The target was an Hsp20/alpha crystallin family protein from a Candidatus Lokiarchaeota archaeon.

Target sequence: MSELLEEEKSSEKELEKDKPSKLIAYPQICAMENEDGTGFDIEFQLPGVDKDTIKLKMDDEYIYITGETDTVKYAGFYNLCCPVEPKKAKTSYKEGLLKIHVPYKEIEMHTIDVKIE

Starting minibinder sequence: NPRERAYYSRQPGFIVETDVNDKEDKVLGIIKSEYFDKDGKLLKEEYYLFYFKNGEIRFRKLDQ

This is the structural model for those sequences.
Amino acid sequence: MSELLEEEKSSEKELEKDKPSKLIAYPQICAMENEDGTGFDIEFQLPGVDKDTIKLKMDDEYIYITGETDTVKYAGFYNLCCPVEPKKAKTSYKEGLLKIHVPYKEIEMHTIDVKIE
Amino acid sequence: NPRERAYYSRQPGFIVETDVNDKEDKVLGIIKSEYFDKDGKLLKEEYYLFYFKNGEIRFRKLDQ
């Protein structure tokens, strides 16, 4: 009994003990309406972050991001203020700079002919 | 609101003296988000609480 419990606890402790130490950081974030006024260009400064560690989540109003270096975990949040279409977002990452282009959400119109009396 | 659409906004970056493995709930910082129109006029400021809870990083908008 005690040996099995100790092995299970030991495995859990080993996993926790092997977790690397990292400081929490908040990235510098800048956003600008694009030149033709159809959406936003957003930039996250993530110096030293490995592209494969970047997790980017968006809905129509918010952006959440995490990314890691050997010593730092970045976590960032951005409120877009205007609805966007995250399914049309385009991203690139180079030299610690994540760029996102995302268009505004389009207004869907369902029209009918209205007769004039 | 299309007529109140911000042209430019920014949030400064910073490092917190808190380890990601710290299990203690705590405030990590307050994030100030500034929003500007195309003429560079400040339209609004929003403030967000950046905090650690139950081993997770979280954000919450602060009342103005």

All structures and effects on binding described here were computed, and none was measured by experiment.

## Trial 1: G13->N/Y48->Q

Judged against the starting design, the G13->N/Y48->Q variant's predicted hold on the target was far looser. Binder N13 pressed against target P27 and Q28, which glycine had only grazed, while binder Q48 kept contact with target F77 but lost the hydrogen bond to N79. Either a crowded loop or the missing bond could have been responsible.

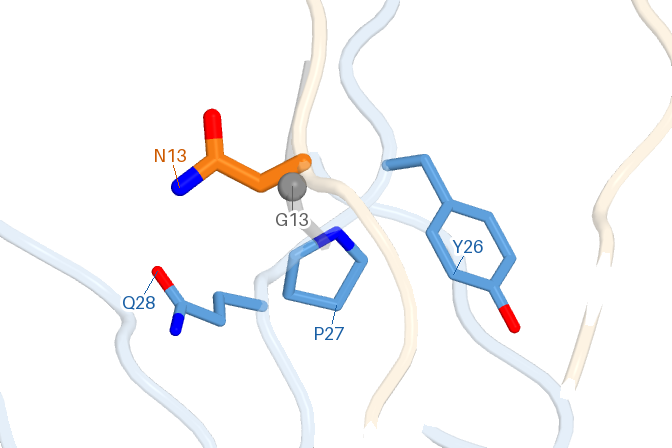
G13->N beside target Y26, P27 and Q28, with the old side chain in gray, the new one in orange and target residues in blue. These views use one predicted model apiece and draw its polar contacts as dashes; some don't hold up in repeat predictions, and the text doesn't count them.

## Trial 2: L28->A

With L28->A, the binder was predicted to bind the target much less readily. Leucine in the binder's third strand had rested against target I24, and the alanine variant could not be placed reliably on the target. The longer hydrophobic side chain was probably needed to cover I24 or to support the binder's fold.

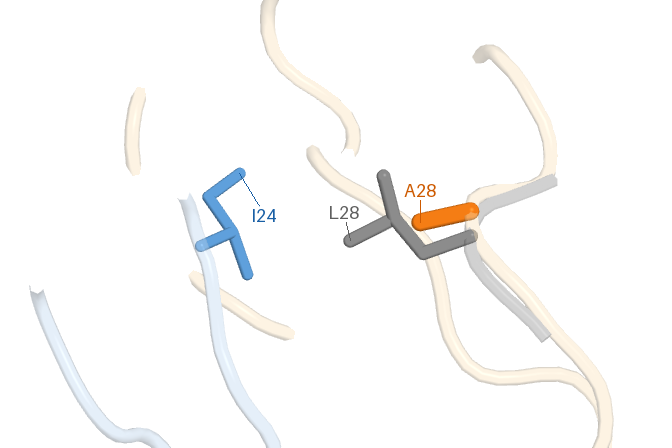
L28->A near target I24, with the variant laid onto the earlier design's pose.

## Trial 3: Y8->D

The Y8->D variant was predicted to match the current lead as a binder, and was not retained. Binder Y8 had lain against target M32, whereas aspartate merely brushed target A31. The aromatic contact therefore appeared dispensable.

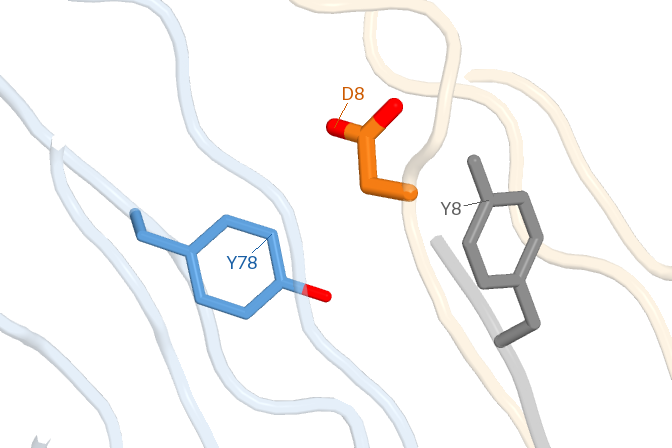
Y8->D with target Y78, the old binder laid onto the new pose.

## Trial 4: Y7->K/T18->L

For Y7->K/T18->L, binding was expected to be weaker than the current lead's. Binder K7 gained a salt bridge with target E33 but gave up contact with M32. Binder L18 lost threonine's backbone hydrogen bond to target I24, and nearby binder N21 released target K19 and P20. Loosening of this loop may have outweighed the new charge pair.

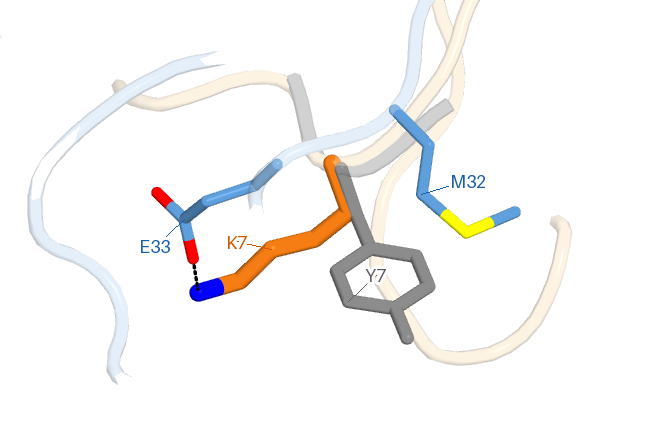
Y7->K with target M32 and E33.

## Trial 5: V20->A

Relative to the current lead, modelled binding persisted essentially unchanged with V20->A, which was not kept. Alanine preserved this loop position's backbone hydrogen bond to target K22 and its contacts with K22 and I24, but no longer reached target K73. That extra reach seemed to matter little.

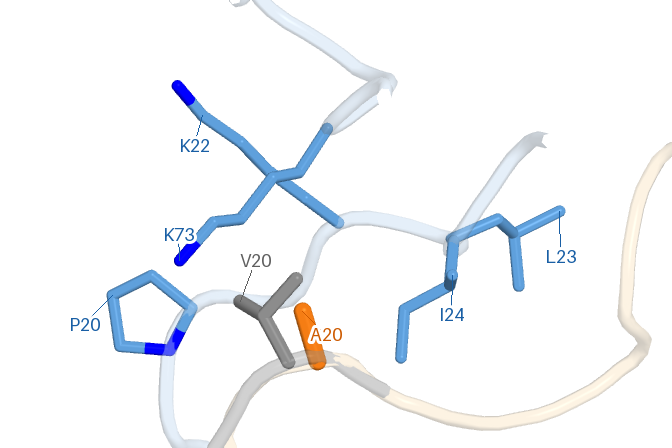
V20->A with target P20, K22, L23, I24 and K73.

## Trial 6: F59->Y

Compared with the current lead, the F59->Y variant had a far looser computed hold on the target. Binder F59, in the fifth strand, had nestled against target Y26, A75, G76 and F77, and no dependable complex emerged with tyrosine. The site probably offered the added hydroxyl too little room or no hydrogen-bonding partner.

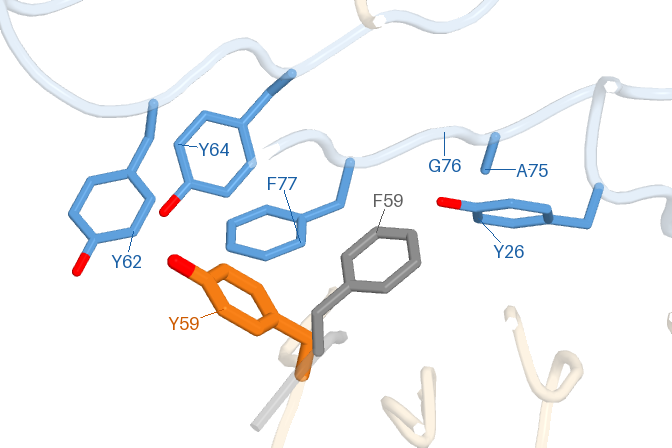
F59->Y laid onto the earlier design's pose, among target Y26, Y62, Y64, A75, G76 and F77.

## Trial 7: T18->V

Carrying T18->V, the binder was predicted to bind much as before, so the current lead stood. Valine retained both the backbone hydrogen bond and the packing with target I24. Threonine and valine branch at the beta carbon, unlike the leucine tried earlier, which suggested that shape mattered more here than the hydroxyl.

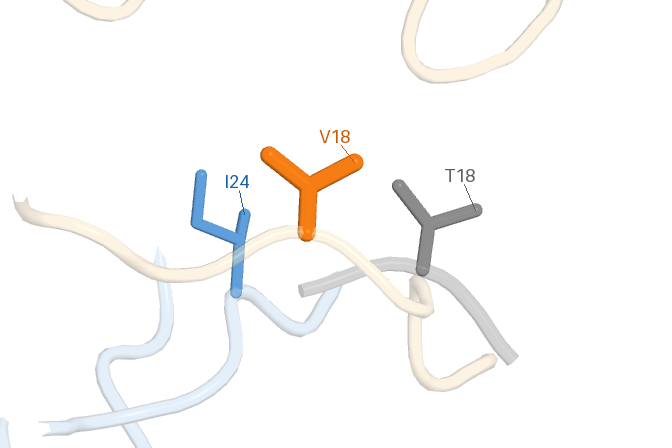
T18->V beside target I24.

## Trial 8: Q11->Y

Set against Q11->Y, the current lead was predicted to remain the better binder. Tyrosine kept the backbone pairing with target I29 and contact with Y26, but lost glutamine's packing against I29 and its hydrogen bonds to target Y26 and the F77 backbone. The rigid ring may have been too bulky for this first-strand position.

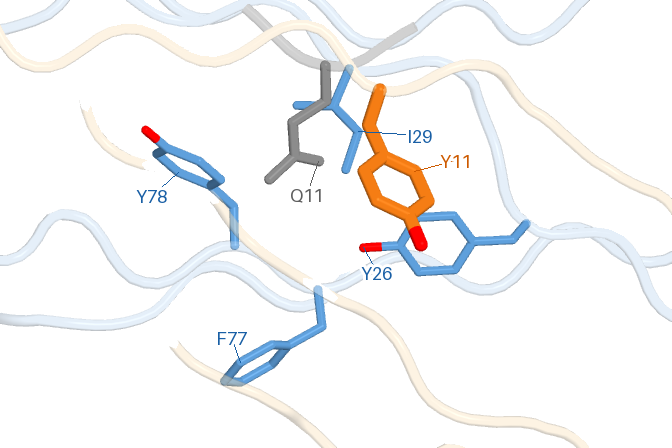
Q11->Y with target Y26, I29, F77 and Y78.

## Trial 9: K44->Y/I57->V

Binding of K44->Y/I57->V was expected to be on par with the current lead's, and the pair was set aside. Binder position 44 only skimmed target C81 with either side chain. Binder V57 still met target A75 but fell short of I24, a loss perhaps cushioned by the other hydrophobic residues around it.

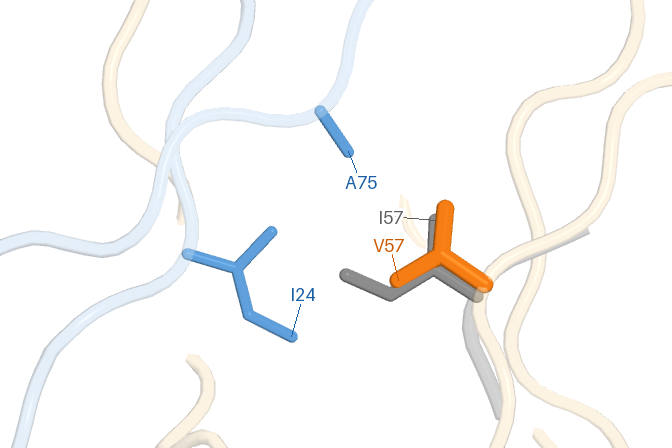
I57->V with target I24 and A75.

## Trial 10: Y8->F/F50->T

Predicted binding deteriorated with Y8->F/F50->T relative to the current lead. Binder F8 preserved the contact with target M32. Binder T50 gained a hydrogen bond to target Y26 but lost I24, while binder Q11 disengaged from Y26. Since position 8 had tolerated even aspartate, removal of the ring at position 50 was the likelier cause.

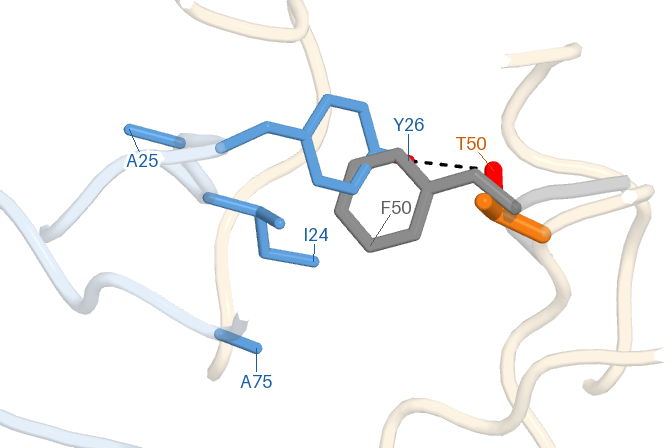
F50->T with target I24, A25, Y26 and A75.

## Trial 11: E17->D/Y48->E

The modelled hold of E17->D/Y48->E on the target was far looser than the current lead's, and its placement was uncertain. Binder E17 had scarcely reached target L23, whereas binder Y48 had engaged target F77 and N79. A charge beside the F77 ring was plausibly costly, and both replacements of Y48 had now accompanied large losses, although neither was tested alone.

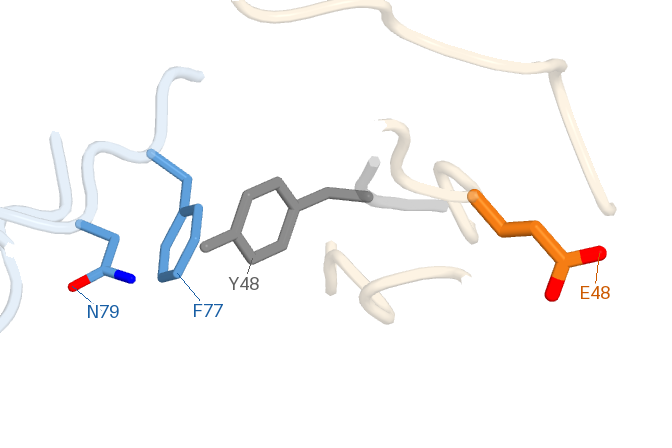
Y48->E laid onto the earlier design's pose, beside target F77 and N79.

## Trial 12: V16->P

With V16->P, the binder was computed to bind far less readily, and no credible arrangement of the complex was found. Valine in the binder's second strand had met target I24 through both packing and backbone hydrogen bonding. Proline lacks an amide hydrogen and fits strands poorly, so it probably disrupted that pairing.

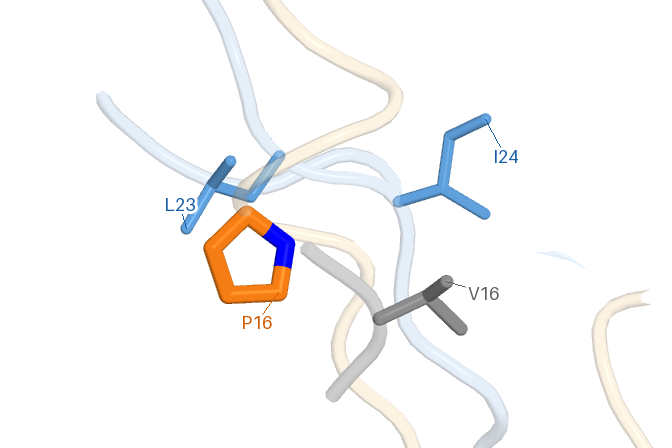
V16->P laid onto the earlier design's pose, beside target L23 and I24.

## Trial 13: R5->M/S33->E

The R5->M/S33->E variant roughly matched the current lead in predicted binding and was not carried forward. Binder M5 abandoned arginine's contacts with target C82 and Y104. Binder E33, where serine had made no lasting contact, reached target Y78 and hydrogen-bonded to the N79 backbone. Gains and losses may have cancelled.

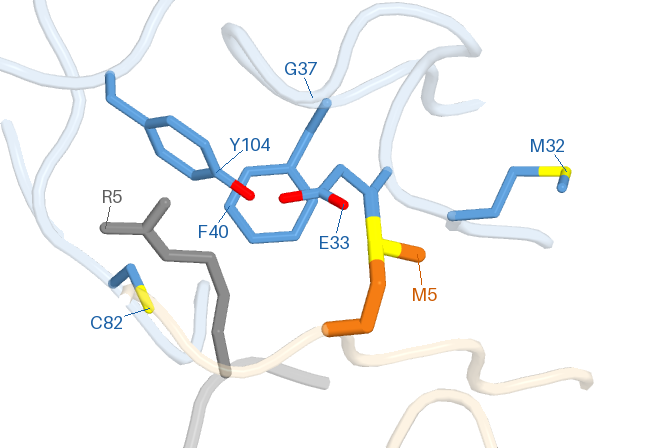
R5->M with target M32, E33, G37, F40, C82 and Y104.

## Trial 14: I31->E

For I31->E, binding was expected to be far weaker than the current lead's. Isoleucine in the binder's third strand had leaned on target Y26, and the glutamate variant yielded no trustworthy binding mode. Burying a carboxylate against this aromatic surface would likely carry a heavy desolvation cost.

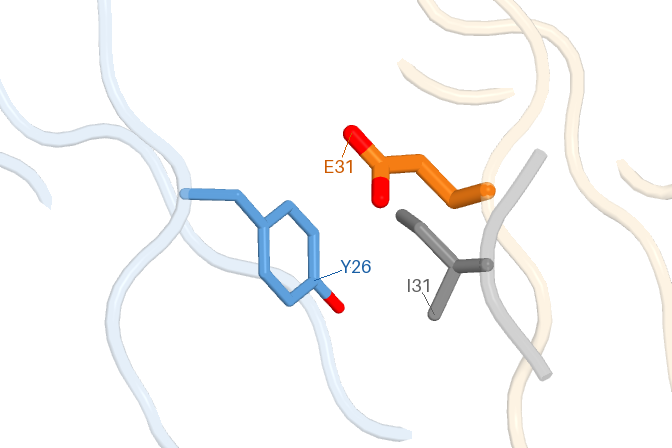
I31->E beside target Y26.

## Trial 15: A6->P/L62->I

Predicted binding improved with A6->P/L62->I, and this variant replaced the starting design as the current lead. Binder A6 had only grazed target E33 and F40, whereas proline settled against target C81, as did binder K44. Position 62 made no persistent contact before or after. Proline may have steadied the loop against the target, but the two substitutions were not tested separately.

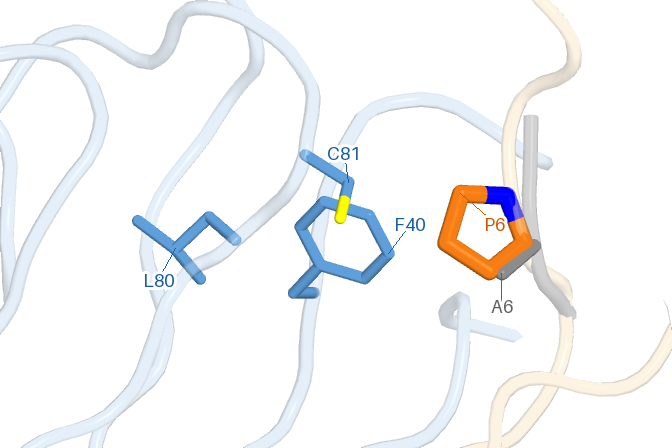
A6->P with target F40, L80 and C81.

## Trial 16: F52->L

Judged against the current lead, the F52->L variant's predicted hold was firmer, and the substitution was kept. Phenylalanine in the binder's fourth strand had not engaged the target consistently, while leucine joined the hydrophobic group around target I24. Binder I57 also gained contact with target K73, and binder R10 with target C30. The smaller, more adaptable side chain presumably fitted where the ring could not.

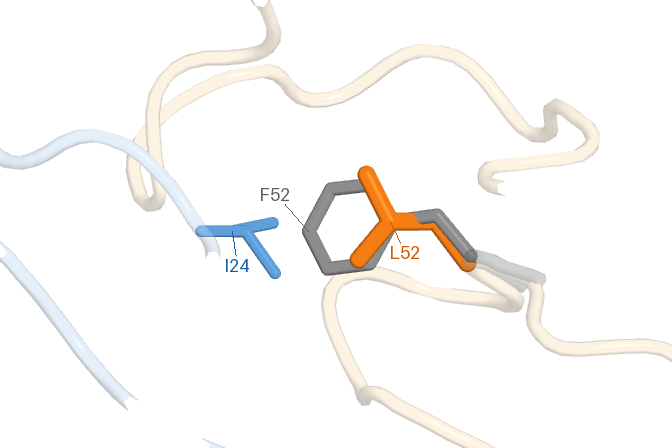
F52->L beside target I24.

## Trial 17: Q11->A

With Q11->A added, the binder was predicted to bind more readily and became the current lead. Alanine gave up glutamine's hydrogen bond to target Y26 and its packing with Y26 and I29, but kept the I29 backbone pairing and met target Y78. Binder R10 gained a backbone hydrogen bond to Y78, and binder Y8 reached target C30. Together with the tyrosine result, this suggested that a small side chain let the first strand seat more closely.

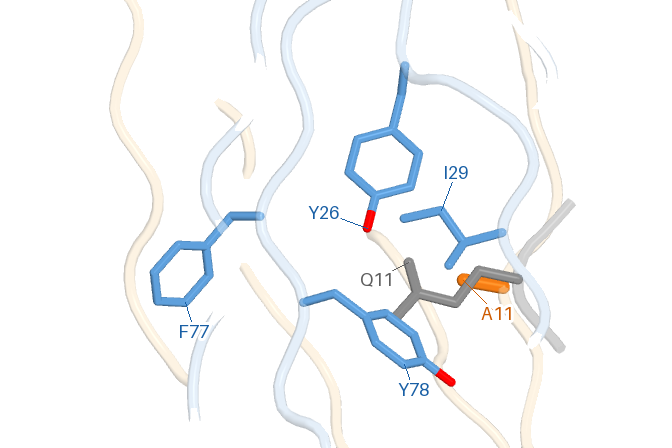
Q11->A with target Y26, I29, F77 and Y78.

## Trial 18: G13->A/D19->E

Against G13->A/D19->E, the current lead remained the better predicted binder. Binder A13 made fuller contact with target Q28, but neighbouring F14 and I15 lost packing against the target strand. Binder E19 still touched target S21 but lacked aspartate's hydrogen bonds to S21 and the K22 backbone. Either the loss of glycine's flexibility or the longer acid could have explained the decline.

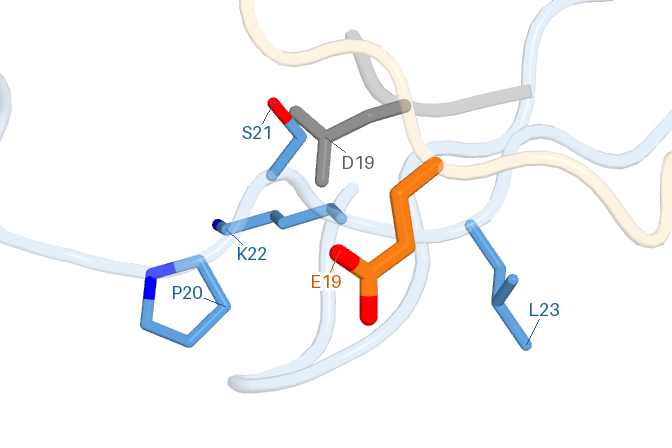
D19->E with target P20, S21, K22 and L23.

## Trial 19: R10->M/F14->M

For R10->M/F14->M, binding was expected to be on par with the current lead's, and the pair was not adopted. Binder M10 reproduced arginine's contacts with target C30 and Y78. Binder M14 lost the ring's packing against target Y26 but kept the backbone hydrogen bond, suggesting that both positions contributed largely through the main chain.

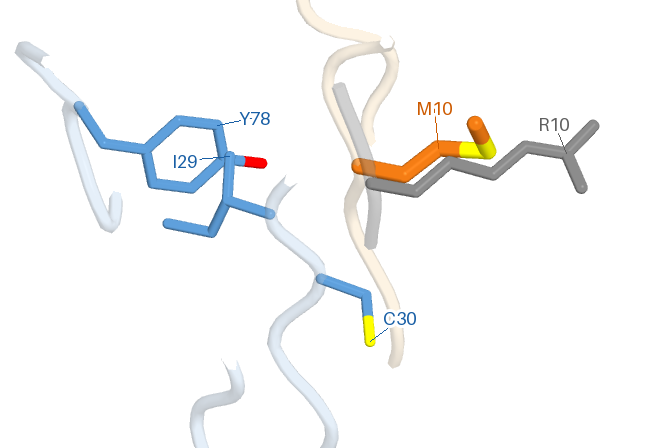
R10->M with target I29, C30 and Y78.

## The resulting design and the target's preferences

The best design carried A6->P/Q11->A/F52->L/L62->I and was predicted to bind far better than the starting design.

Final sequence: NPRERPYYSRAPGFIVETDVNDKEDKVLGIIKSEYFDKDGKLLKEEYYLFYLKNGEIRFRKIDQ

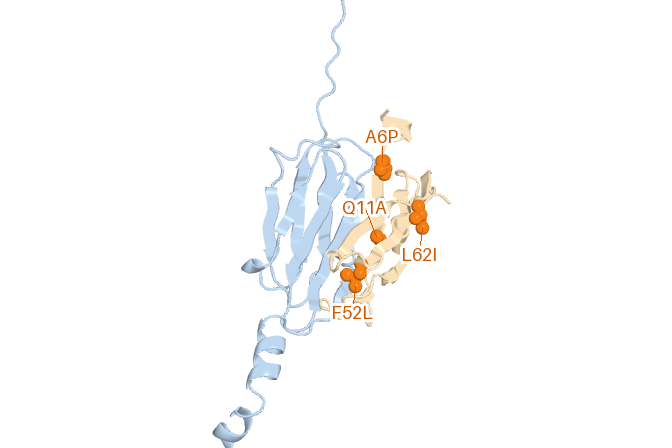
The final complex, with the target in pale blue, the binder in pale orange and side chains that differ from the start as orange spheres.

The predictions favored a binder that paired its backbone with the target between K22 and E33, through binder positions 7, 9, 11, 14, 16, 18 and 20, and covered target I24, Y26 and A75 to F77 with hydrophobic side chains. Single substitutions supported keeping binder V16, L28, I31 and F59, and choosing leucine over phenylalanine at 52. At position 11, a small alanine was preferred even at the expense of a side-chain hydrogen bond.

Paired substitutions gave less certain support for aromatic residues at binder positions 48 and 50, proline at 6, glycine at 13, a beta-branched residue at 18 and aspartate at 19. Positions 8, 10, 14, 20, 44 and 57 were among those that tolerated change. The predictions argued against proline within the paired second strand, a bulky ring at 11, and above all a charge, an added hydroxyl or a drastic truncation at the centre of the hydrophobic face.